# Substitutions in a minibinder against a bacteriophage protein from Hyphomicrobium

Target sequence: MAIYATSQSLPGGKTKGPGASTQEVVIPFIVAVSTAMIDNANDEVGLAWVPKGFMPTGIVFNTTDMDSSTGLLWDVGDDGDEDRLIAAFSGQAAGTSQTLRDVGLLYKYTARTLIKAYVNTAATTGVAGTLKGVLKGIVDEDYDTTPLVAA

Starting minibinder, 94 residues: SMREFLLESEEGREIVELLRRILSEEEFEEIMRILETAKSDSELNIKVQEIFGERFSAKENAIILAMVWELFRLSGKSSDPMPEELRRLFEEFR

Modelled complex:
């Protein structure tokens, strides 16, 4: 049975971990979406800027019903990985996702980055609407996630 | 010019004047350039958001985008009406 300890619980550990001293930031967004913004796969809608060192801990992503037929799917991420935060969330009915993808959790942005919604699948019968929600995370360039394991 | 066209209506003048009070001269001139050159609503959205620094709250960003979108619509480059939620935010901003 292995015993794991944080850097703060071991002799010689850090006095305070960077994450413990860093307040969680909440970055809200509200963005209008026209029908022209959902007619083609790979169309982009900017949501909000995250600062350098931002590490996501949560997301709330709400969409209005933007496809009166079927088709529209949203990805949420960035130019490096378009679905890093949310993959293939339906825009075919009003709804909210609160599930951050595991690959996005604590992913550290190395530069100021615009988080975007990407059209994964175009709307069949587009209806203008709104994307809104929040991006939650910590901002910490010194956060050490390497576990300390006694030799 | 786009600027001259937008100043011909009362609504255009009001929005341009609001933007000049909120934005730096550099930001405002870039917005005018984007309004002239953007070829789609998506391009407008992305390029306008690239100007936003950390000086604006998310509500302020949404309102600025709504104002710029309305100018884009007034110029004939977009036909979709502004969604009601954002129209309401814009009207409350005054």
């Amino acid at each position: 049975m292995a015993i794991y300890a944080t850097s703060q619980s071991l002799p010689g550990g850090k006095t305070k971990g960077p994450g413990a001293s860093t307040q969680e930031v909440v970055i809200p967004f509200i963005v209008a979406v026209s029908t022209a913004m959902i007619d083609n796969a790979n169309d982009e809608v900017g949501l909000a800027w995250v600062p350098k060192g931002f590490m996501p801990t949560g997301i709330v992503f709400n969409t209005t019903d933007m496809d009166s037929s079927t088709g529209l799917l949203w990805d949420v991420g960035d130019d490096g990985d378009e679905d890093r935060l949310i993959a293939a969330f339906s825009g075919q009915a009003a709804g909210t996702s609160q599930t951050l993808r595991d690959v996005g959790l604590l992913y550290k942005y190395t530069a100021r980055t615009l988080i975007k919604a990407y059209v994964n699948t175009a709307a069949t019968t587009g209806v203008a609407g709104t994307l809104k929600g929040v991006l939650k995370g910590i901002v910490d360039e010194d956060y050490d996630t390497t576990p300390l394991v006694a030799a | 010019s786009m600027r001259e066209f937008l100043l011909e209506s009362e609504e255009g003048r009001e929005i341009v004047e609001l933007l000049r009070r909120i934005l730096s001269e550099e930001e405002f001139e870039e917005i005018m350039r984007i309004l002239e050159t953007a070829k789609s609503d998506s391009e407008l959205n992305i390029k306008v958001q690239e100007i936003f620094g950390e000086r604006f709250s998310a509500k302020e960003n949404a309102i600025i985008l709504a104002m710029v979108w309305e100018l884009f619509r007034l110029s004939g480059k977009s036909s979709d009406p502004m969604p009601e939620e954002l129209r309401r935010l814009f009207e409350e901003f005054r």

The site on this bacteriophage protein was made mostly of strands, comprising Pro28 to Val33, Asp43 to Leu47, Trp49, Leu114, Lys116, Gly129, Thr130 and Lys132. Beside them lay a helical stretch from Thr35 to Met37 and the loop residues Ser34, Arg112 and Ala128. The starting binder met this surface with helices 4, 5 and 6 and the loop preceding helix 6. All structures and outcomes described here were computed, and none was measured.

Each variant was made from the best design so far and compared with it. Substitutions always refer to the binder.

## D41N

Replacing Asp41 in helix 4 with asparagine made the design far less likely to bind, by the model, and the starting sequence was kept. The aspartate had hydrogen-bonded to the target's Ser34 and rested against Ser34 and Met37. The variant could not be placed reliably on the target. Since asparagine is nearly the same size but neutral, the charged carboxylate may have been the better partner for the serine.

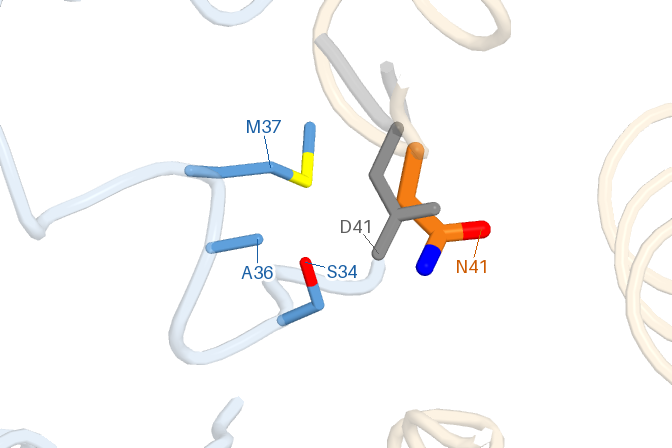
D41N laid onto the earlier pose near target Ser34, Ala36 and Met37, with the old side chain gray, the new one orange and the target's residues blue. The close-ups each come from a single predicted structure, whose polar contacts are dashed; the description keeps to bonds found in a majority of the models.

## Q49E

The model judged Q49E, also in helix 4, less likely to bind, and it was discarded. Gln49 had lain against the target's Gly46 and Leu114 and hydrogen-bonded to the Gly46 backbone, while its own backbone bonded to the target's Trp49. No dependable pose emerged with glutamate. Its side chain cannot normally donate a hydrogen bond, and its charge probably suited this largely nonpolar patch poorly.

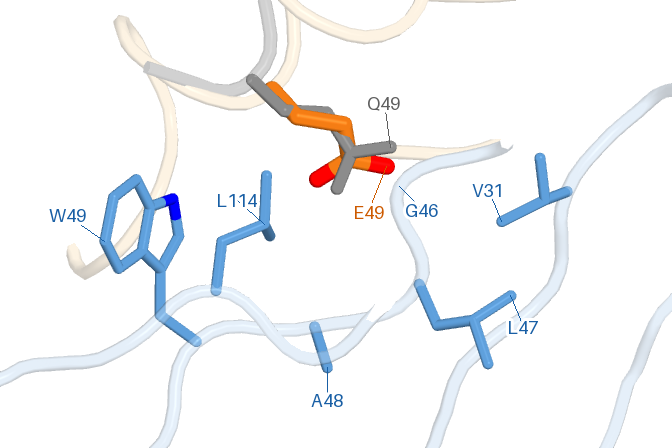
Q49E beside target Gly46, Leu47, Trp49 and Leu114.

## D80E

Lengthening Asp80, in the loop before helix 6, to glutamate lowered the predicted likelihood of binding, so aspartate stayed. Glu80 still touched the target's Ser34 and Thr35 and hydrogen-bonded to Thr35, but the bond to that residue's backbone was lost. The binder's Glu85 gained packing against target Lys132. With the charge unchanged, the extra methylene probably carried the carboxylate out of position for the backbone bond.

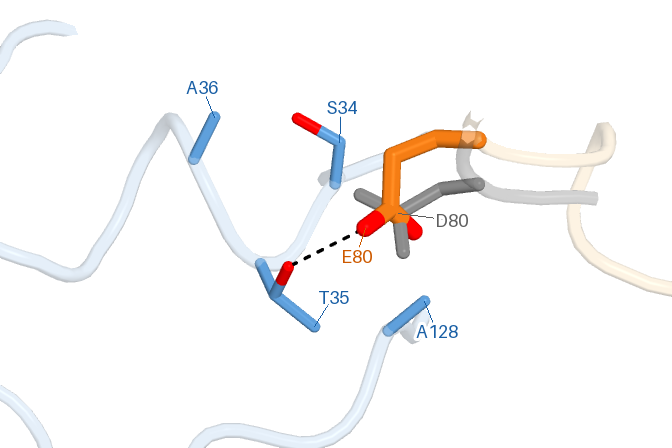
D80E with target Ser34, Thr35, Ala36 and Ala128.

## Q49Y

With tyrosine at position 49, the binder was more likely to bind, by the model, and this variant became the best design so far. Tyr49 retained the glutamine's contacts with target Gly46, Leu114 and Trp49, and added both packing against Leu47 and a hydrogen bond to its backbone. The binder's Glu85 again settled against target Lys132. A large, uncharged side chain appeared to cover this patch more fully while still satisfying its backbone groups.

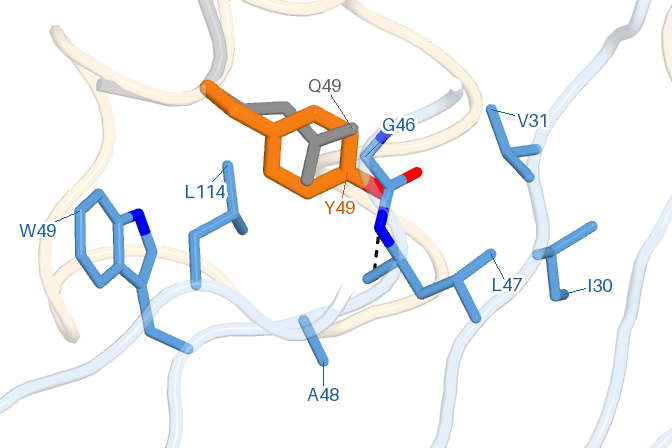
Q49Y among target Gly46, Leu47, Trp49 and Leu114.

## Y49L + S78L + L86H

Together, Y49L, S78L and L86H made predicted binding far more likely, and all three were carried forward. In helix 6, Leu86 had touched only the target's Ala32. His86 lay against Ile30, Val31, Ala32 and Thr130, and hydrogen-bonded to Thr130 and the Ala32 backbone. An imidazole can both pack and form hydrogen bonds, which suits strands that mix nonpolar side chains with accessible polar groups.

Leu49 kept the packing on target Gly46 and Leu47 and the backbone bond to Trp49, but gave up Leu114 and the tyrosine's other hydrogen bonds. The binder's Ile46 shifted from target Lys116 to Leu114, and its Glu54 formed a salt bridge with target Arg112. Loop position 78 had no lasting contact as either serine or leucine. The histidine offered the most visible explanation, but no variant separated the three effects.

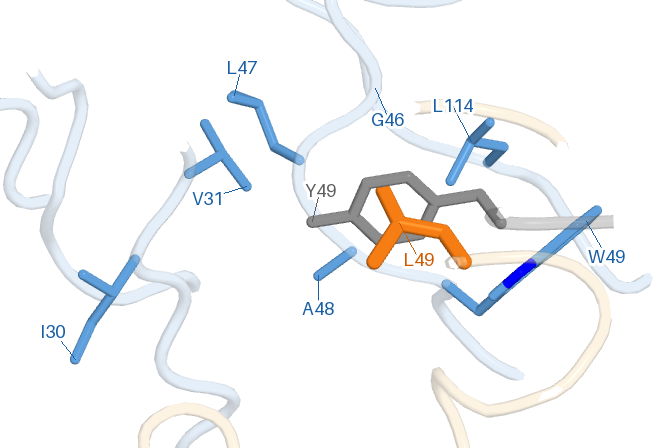
Y49L near target Gly46, Leu47, Trp49 and Leu114.

## L49K + A62D + D80P

The combination of L49K, A62D and D80P was far less likely to bind, according to the model, and was dropped. Its placement was too uncertain to assign contacts. Charges had replaced Leu49, which lay on target Gly46 and Leu47, and Ala62 of helix 5, which lay on target Ile30. Proline also removed the carboxylate with which Asp80 could bond to target Thr35. Any of these changes could have been responsible.

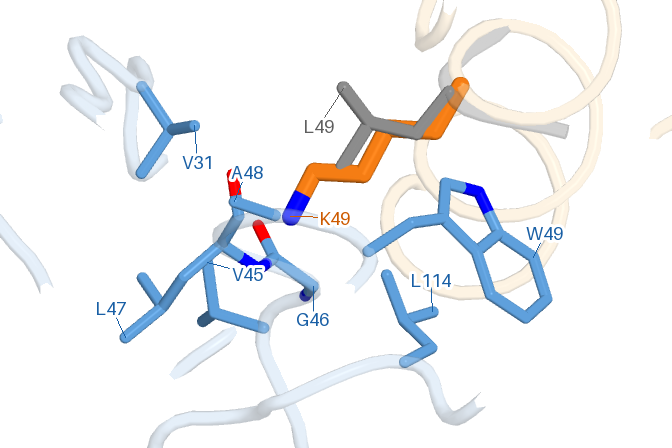
L49K laid onto the earlier pose beside target Gly46, Leu47 and Trp49.

## S42A

The small helix 4 substitution S42A sharply reduced the modelled likelihood of binding, and serine was retained. Ser42 had hydrogen-bonded to the backbone of the target's Glu44, and the variant found no reliable pose. Alanine differs only by lacking the hydroxyl, which suggested that this bond helped to position the helix.

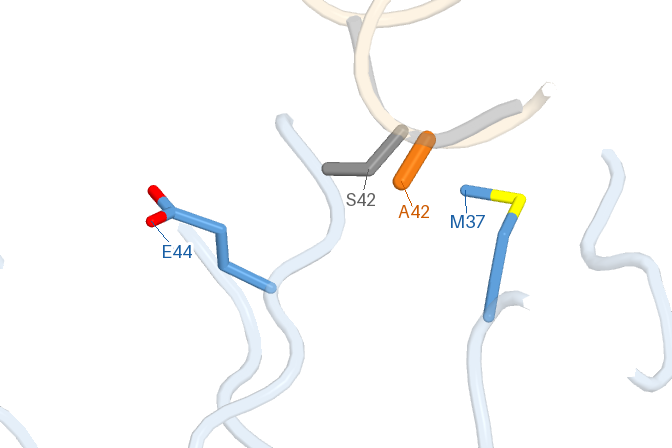
S42A laid onto the earlier pose next to target Met37 and Glu44.

## L65Q

Glutamine in place of Leu65, in helix 5, gave a design that the model considered more likely to bind, and it became the best design so far. The leucine had only grazed the target's Ile30, whereas Gln65 hydrogen-bonded to the backbone of Ala32. A marginal nonpolar contact was thus exchanged for a directional one, probably satisfying an exposed backbone group on the strand.

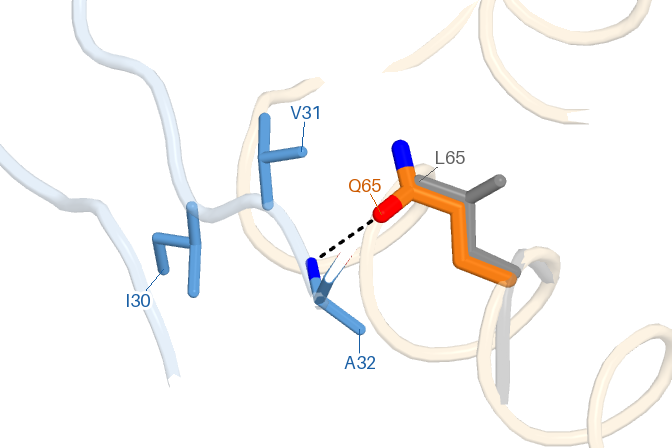
L65Q alongside target Ile30, Val31 and Ala32.

## I46A + E54M + L78F

By the model, a variant carrying I46A, E54M and L78F was far less likely to bind, and it was not kept. It had no trustworthy pose. In helix 4, Ile46 had packed against target Glu44 and Leu114, while Glu54 had lain against target Trp49 and Arg112 and paired with the arginine's charge. Alanine offered less surface, and methionine could not form a salt bridge. Phenylalanine added bulk where Leu78 had only brushed target Ser34. Their separate contributions remained unknown.

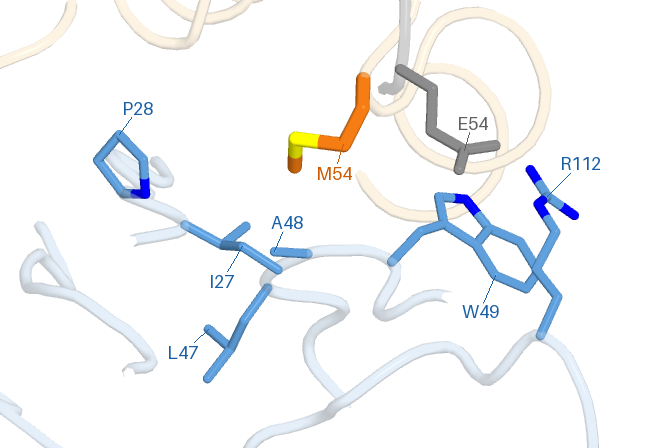
E54M laid onto the earlier pose near target Pro28, Trp49 and Arg112.

## A62S + Q65R + P83Y

Predicted binding became far less likely with A62S, Q65R and P83Y, leaving the best design so far unchanged. The complex could not be modelled with confidence. Serine put a hydroxyl where Ala62 had met target Ile30, and arginine replaced the amide bonded to the target's Ala32 backbone. Tyrosine displaced the compact loop residue Pro83, which had sat on target Ala32 and Gly129. Crowding along this strand was plausible, although no one substitution could be blamed.

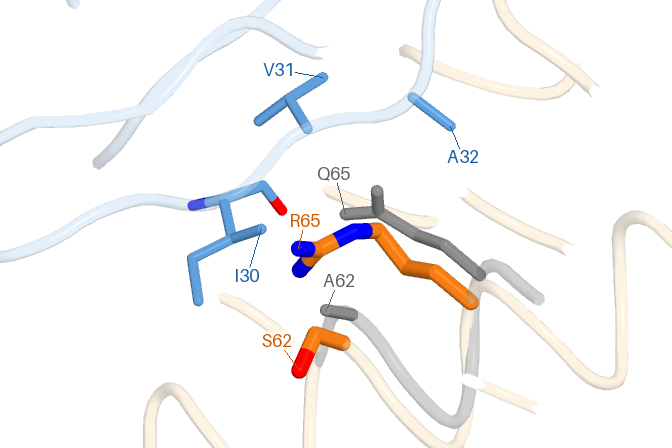
Q65R and A62S laid onto the earlier pose beside target Ile30, Val31 and Ala32.

## K39E

Reversing the charge of Lys39, in the loop before helix 4, left the design far less likely to bind in the model, so lysine remained. Neither residue touched the target consistently. Elsewhere, the binder's Asn45 lost its packing on target Met37, and its Trp69 lost contact with target Ala128. These indirect changes did not clearly explain so large an effect.

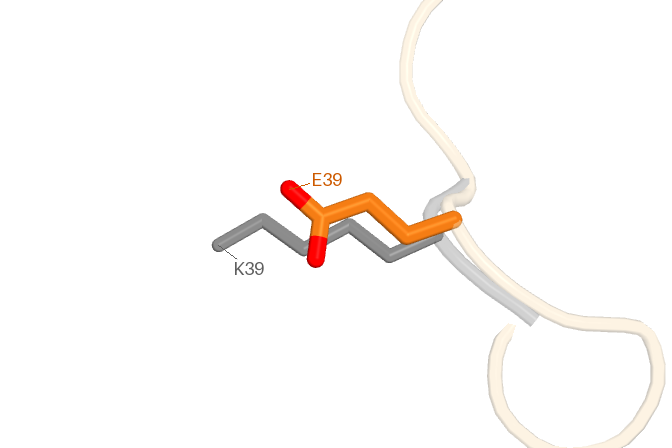
K39E, with no target residue close enough to be drawn.

## S42A

Tested again, now alongside Gln65, S42A was once more far less likely to bind, by the model, and was rejected. This time a pose was obtained, in which Ala42 made only glancing contact with target Met37 and Glu44. The hydrogen bond to the Glu44 backbone was gone, supporting the inference that the serine hydroxyl mattered.

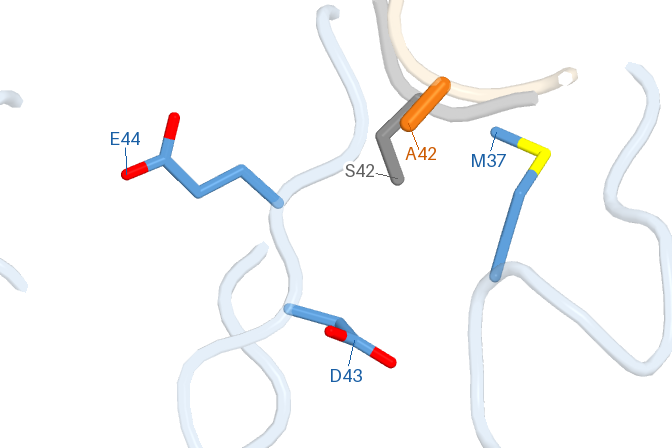
S42A with target Met37, Asp43 and Glu44.

## E50K + A58G + P83L

The model rated E50K, A58G and P83L together as far less likely to bind, and none was adopted. In helix 4, Glu50 had lightly touched target Trp49 and Arg112, and lysine kept only the faint Trp49 contact. In helix 5, Ala58 had packed on target Pro28 and Phe29, whereas glycine scarcely reached Pro28. Leu83 preserved the proline's contacts and added target Ala128.

The binder's Asp80 gained packing on target Ser34, but its Glu54, Gln65 and Trp69 lost their respective contacts with target Trp49, the Ala32 backbone and Ala128. A positive charge near the arginine, the missing methyl group or a looser loop could each have contributed.

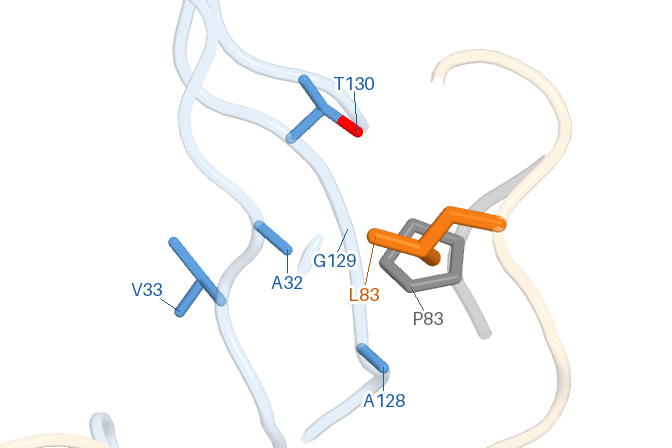
P83L beside target Ala32, Ala128, Gly129 and Thr130.

## K59R

Exchanging Lys59 of helix 5 for arginine made binding far less likely in the prediction, and lysine was kept. Its slight contact with target Ile30 disappeared. Around target Ser34 and Met37, the binder's Asp41, Ser42 and Asp80 gained contacts, but Asp41 and Asn45 stopped packing on Met37, and Ile46 left target Leu114. This suggested a shift in the pose, although the local contacts did not show why.

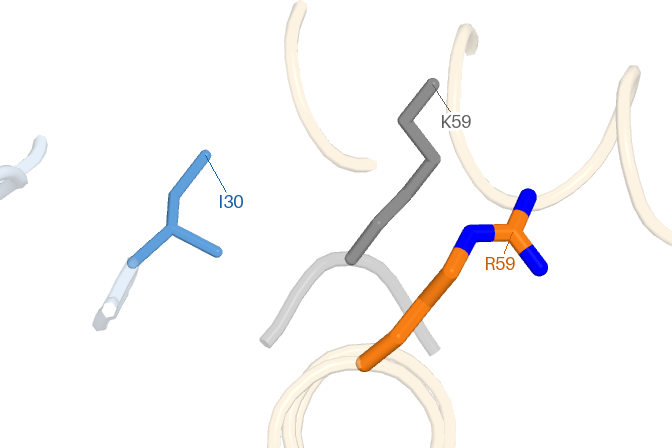
K59R near target Ile30.

## E50D

Shortening Glu50 to aspartate produced a variant far less likely to bind, by the model, and it was set aside. No convincing pose was found. The glutamate had only skimmed target Trp49 and Arg112, so lost contacts explained little. Aspartate's weaker tendency to form helices may have unsettled helix 4.

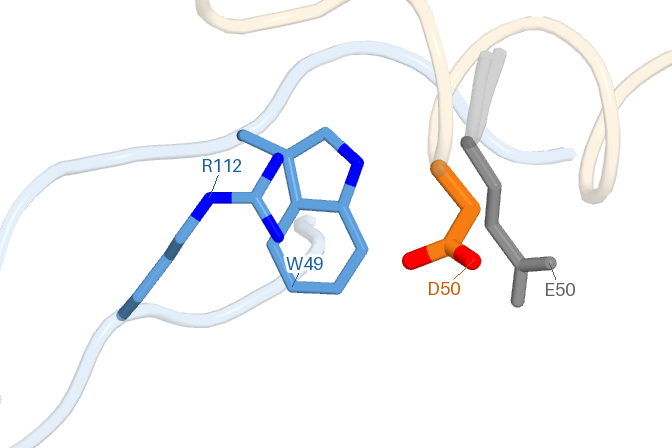
E50D laid onto the earlier pose near target Trp49 and Arg112.

## A62V

With A62V, the computed likelihood of binding fell steeply, and alanine was retained. Val62 added target Phe29 to the existing Ile30 contact, and the binder's Asp41, Ser42 and Asp80 gained contacts around target Ser34 and Met37. In helix 4, however, Asn45, Ile46 and Leu49 lost their packing on target Met37, Leu114 and Leu47, respectively. The branched side chain may have been too bulky for this close approach, shifting the binder on the site.

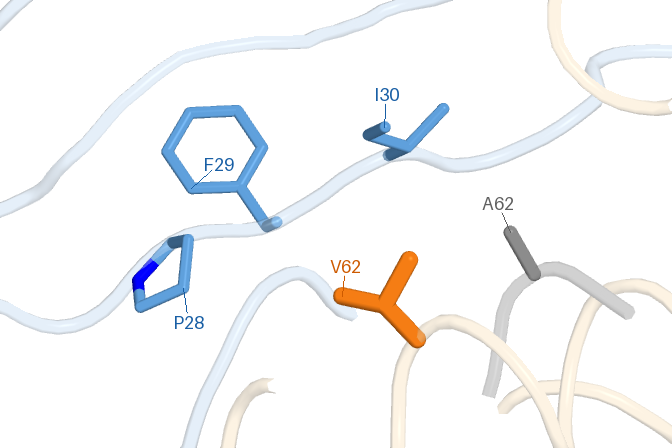
A62V against target Pro28, Phe29 and Ile30.

## The resulting design

The best design overall emerged from the L65Q variant and differed from the start by Q49L + L65Q + S78L + L86H. By the model, it was far more likely to bind than the starting sequence, and its interface was predicted with confidence.

Final sequence: SMREFLLESEEGREIVELLRRILSEEEFEEIMRILETAKSDSELNIKVLEIFGERFSAKENAIIQAMVWELFRLSGKLSDPMPEEHRRLFEEFR

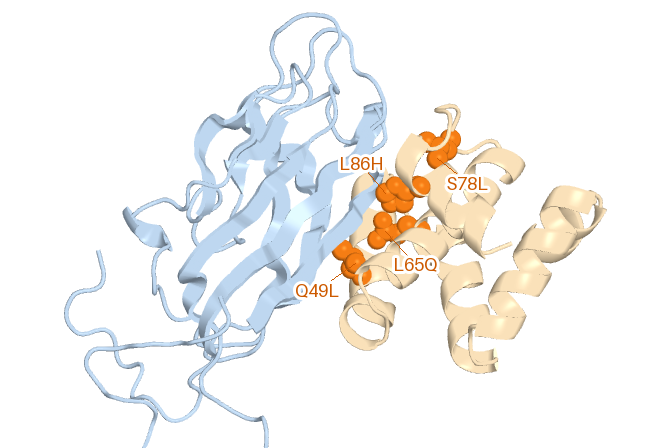
The whole final complex, with the target pale blue, the binder pale orange and the side chains that differ from the start shown as orange spheres.

## What the target asks of a binder

The predictions favored precisely placed hydrogen bonds, many of them to the target's backbone. Substitutions made singly supported the binder's Asp41 at target Ser34, Ser42 at the Glu44 backbone, Gln65 at the Ala32 backbone and Asp80 at Thr35. The binder's Asn45 also bonded to the target's Gly46 backbone, and its His86 to Ala32 and Thr130, but neither was tested alone.

Between these polar anchors, the model preferred an uncharged side chain with ample packing surface at binder position 49, such as tyrosine or leucine, and a small alanine at position 62, facing target Ile30. The binder's Ile46, Ala58, Trp69 and Pro83 supplied further nonpolar packing, while Glu54 and Glu85 paired with target Arg112 and Lys132. The individual value of these supporting residues was not established.

The predictions argued against charge at position 49, added bulk at 62, loss of the hydroxyl at 42, and even conservative replacement of Asp41 or Asp80. They also favored keeping Lys39, Glu50 and Lys59, which showed that a binder residue with little or no target contact was not necessarily free to change.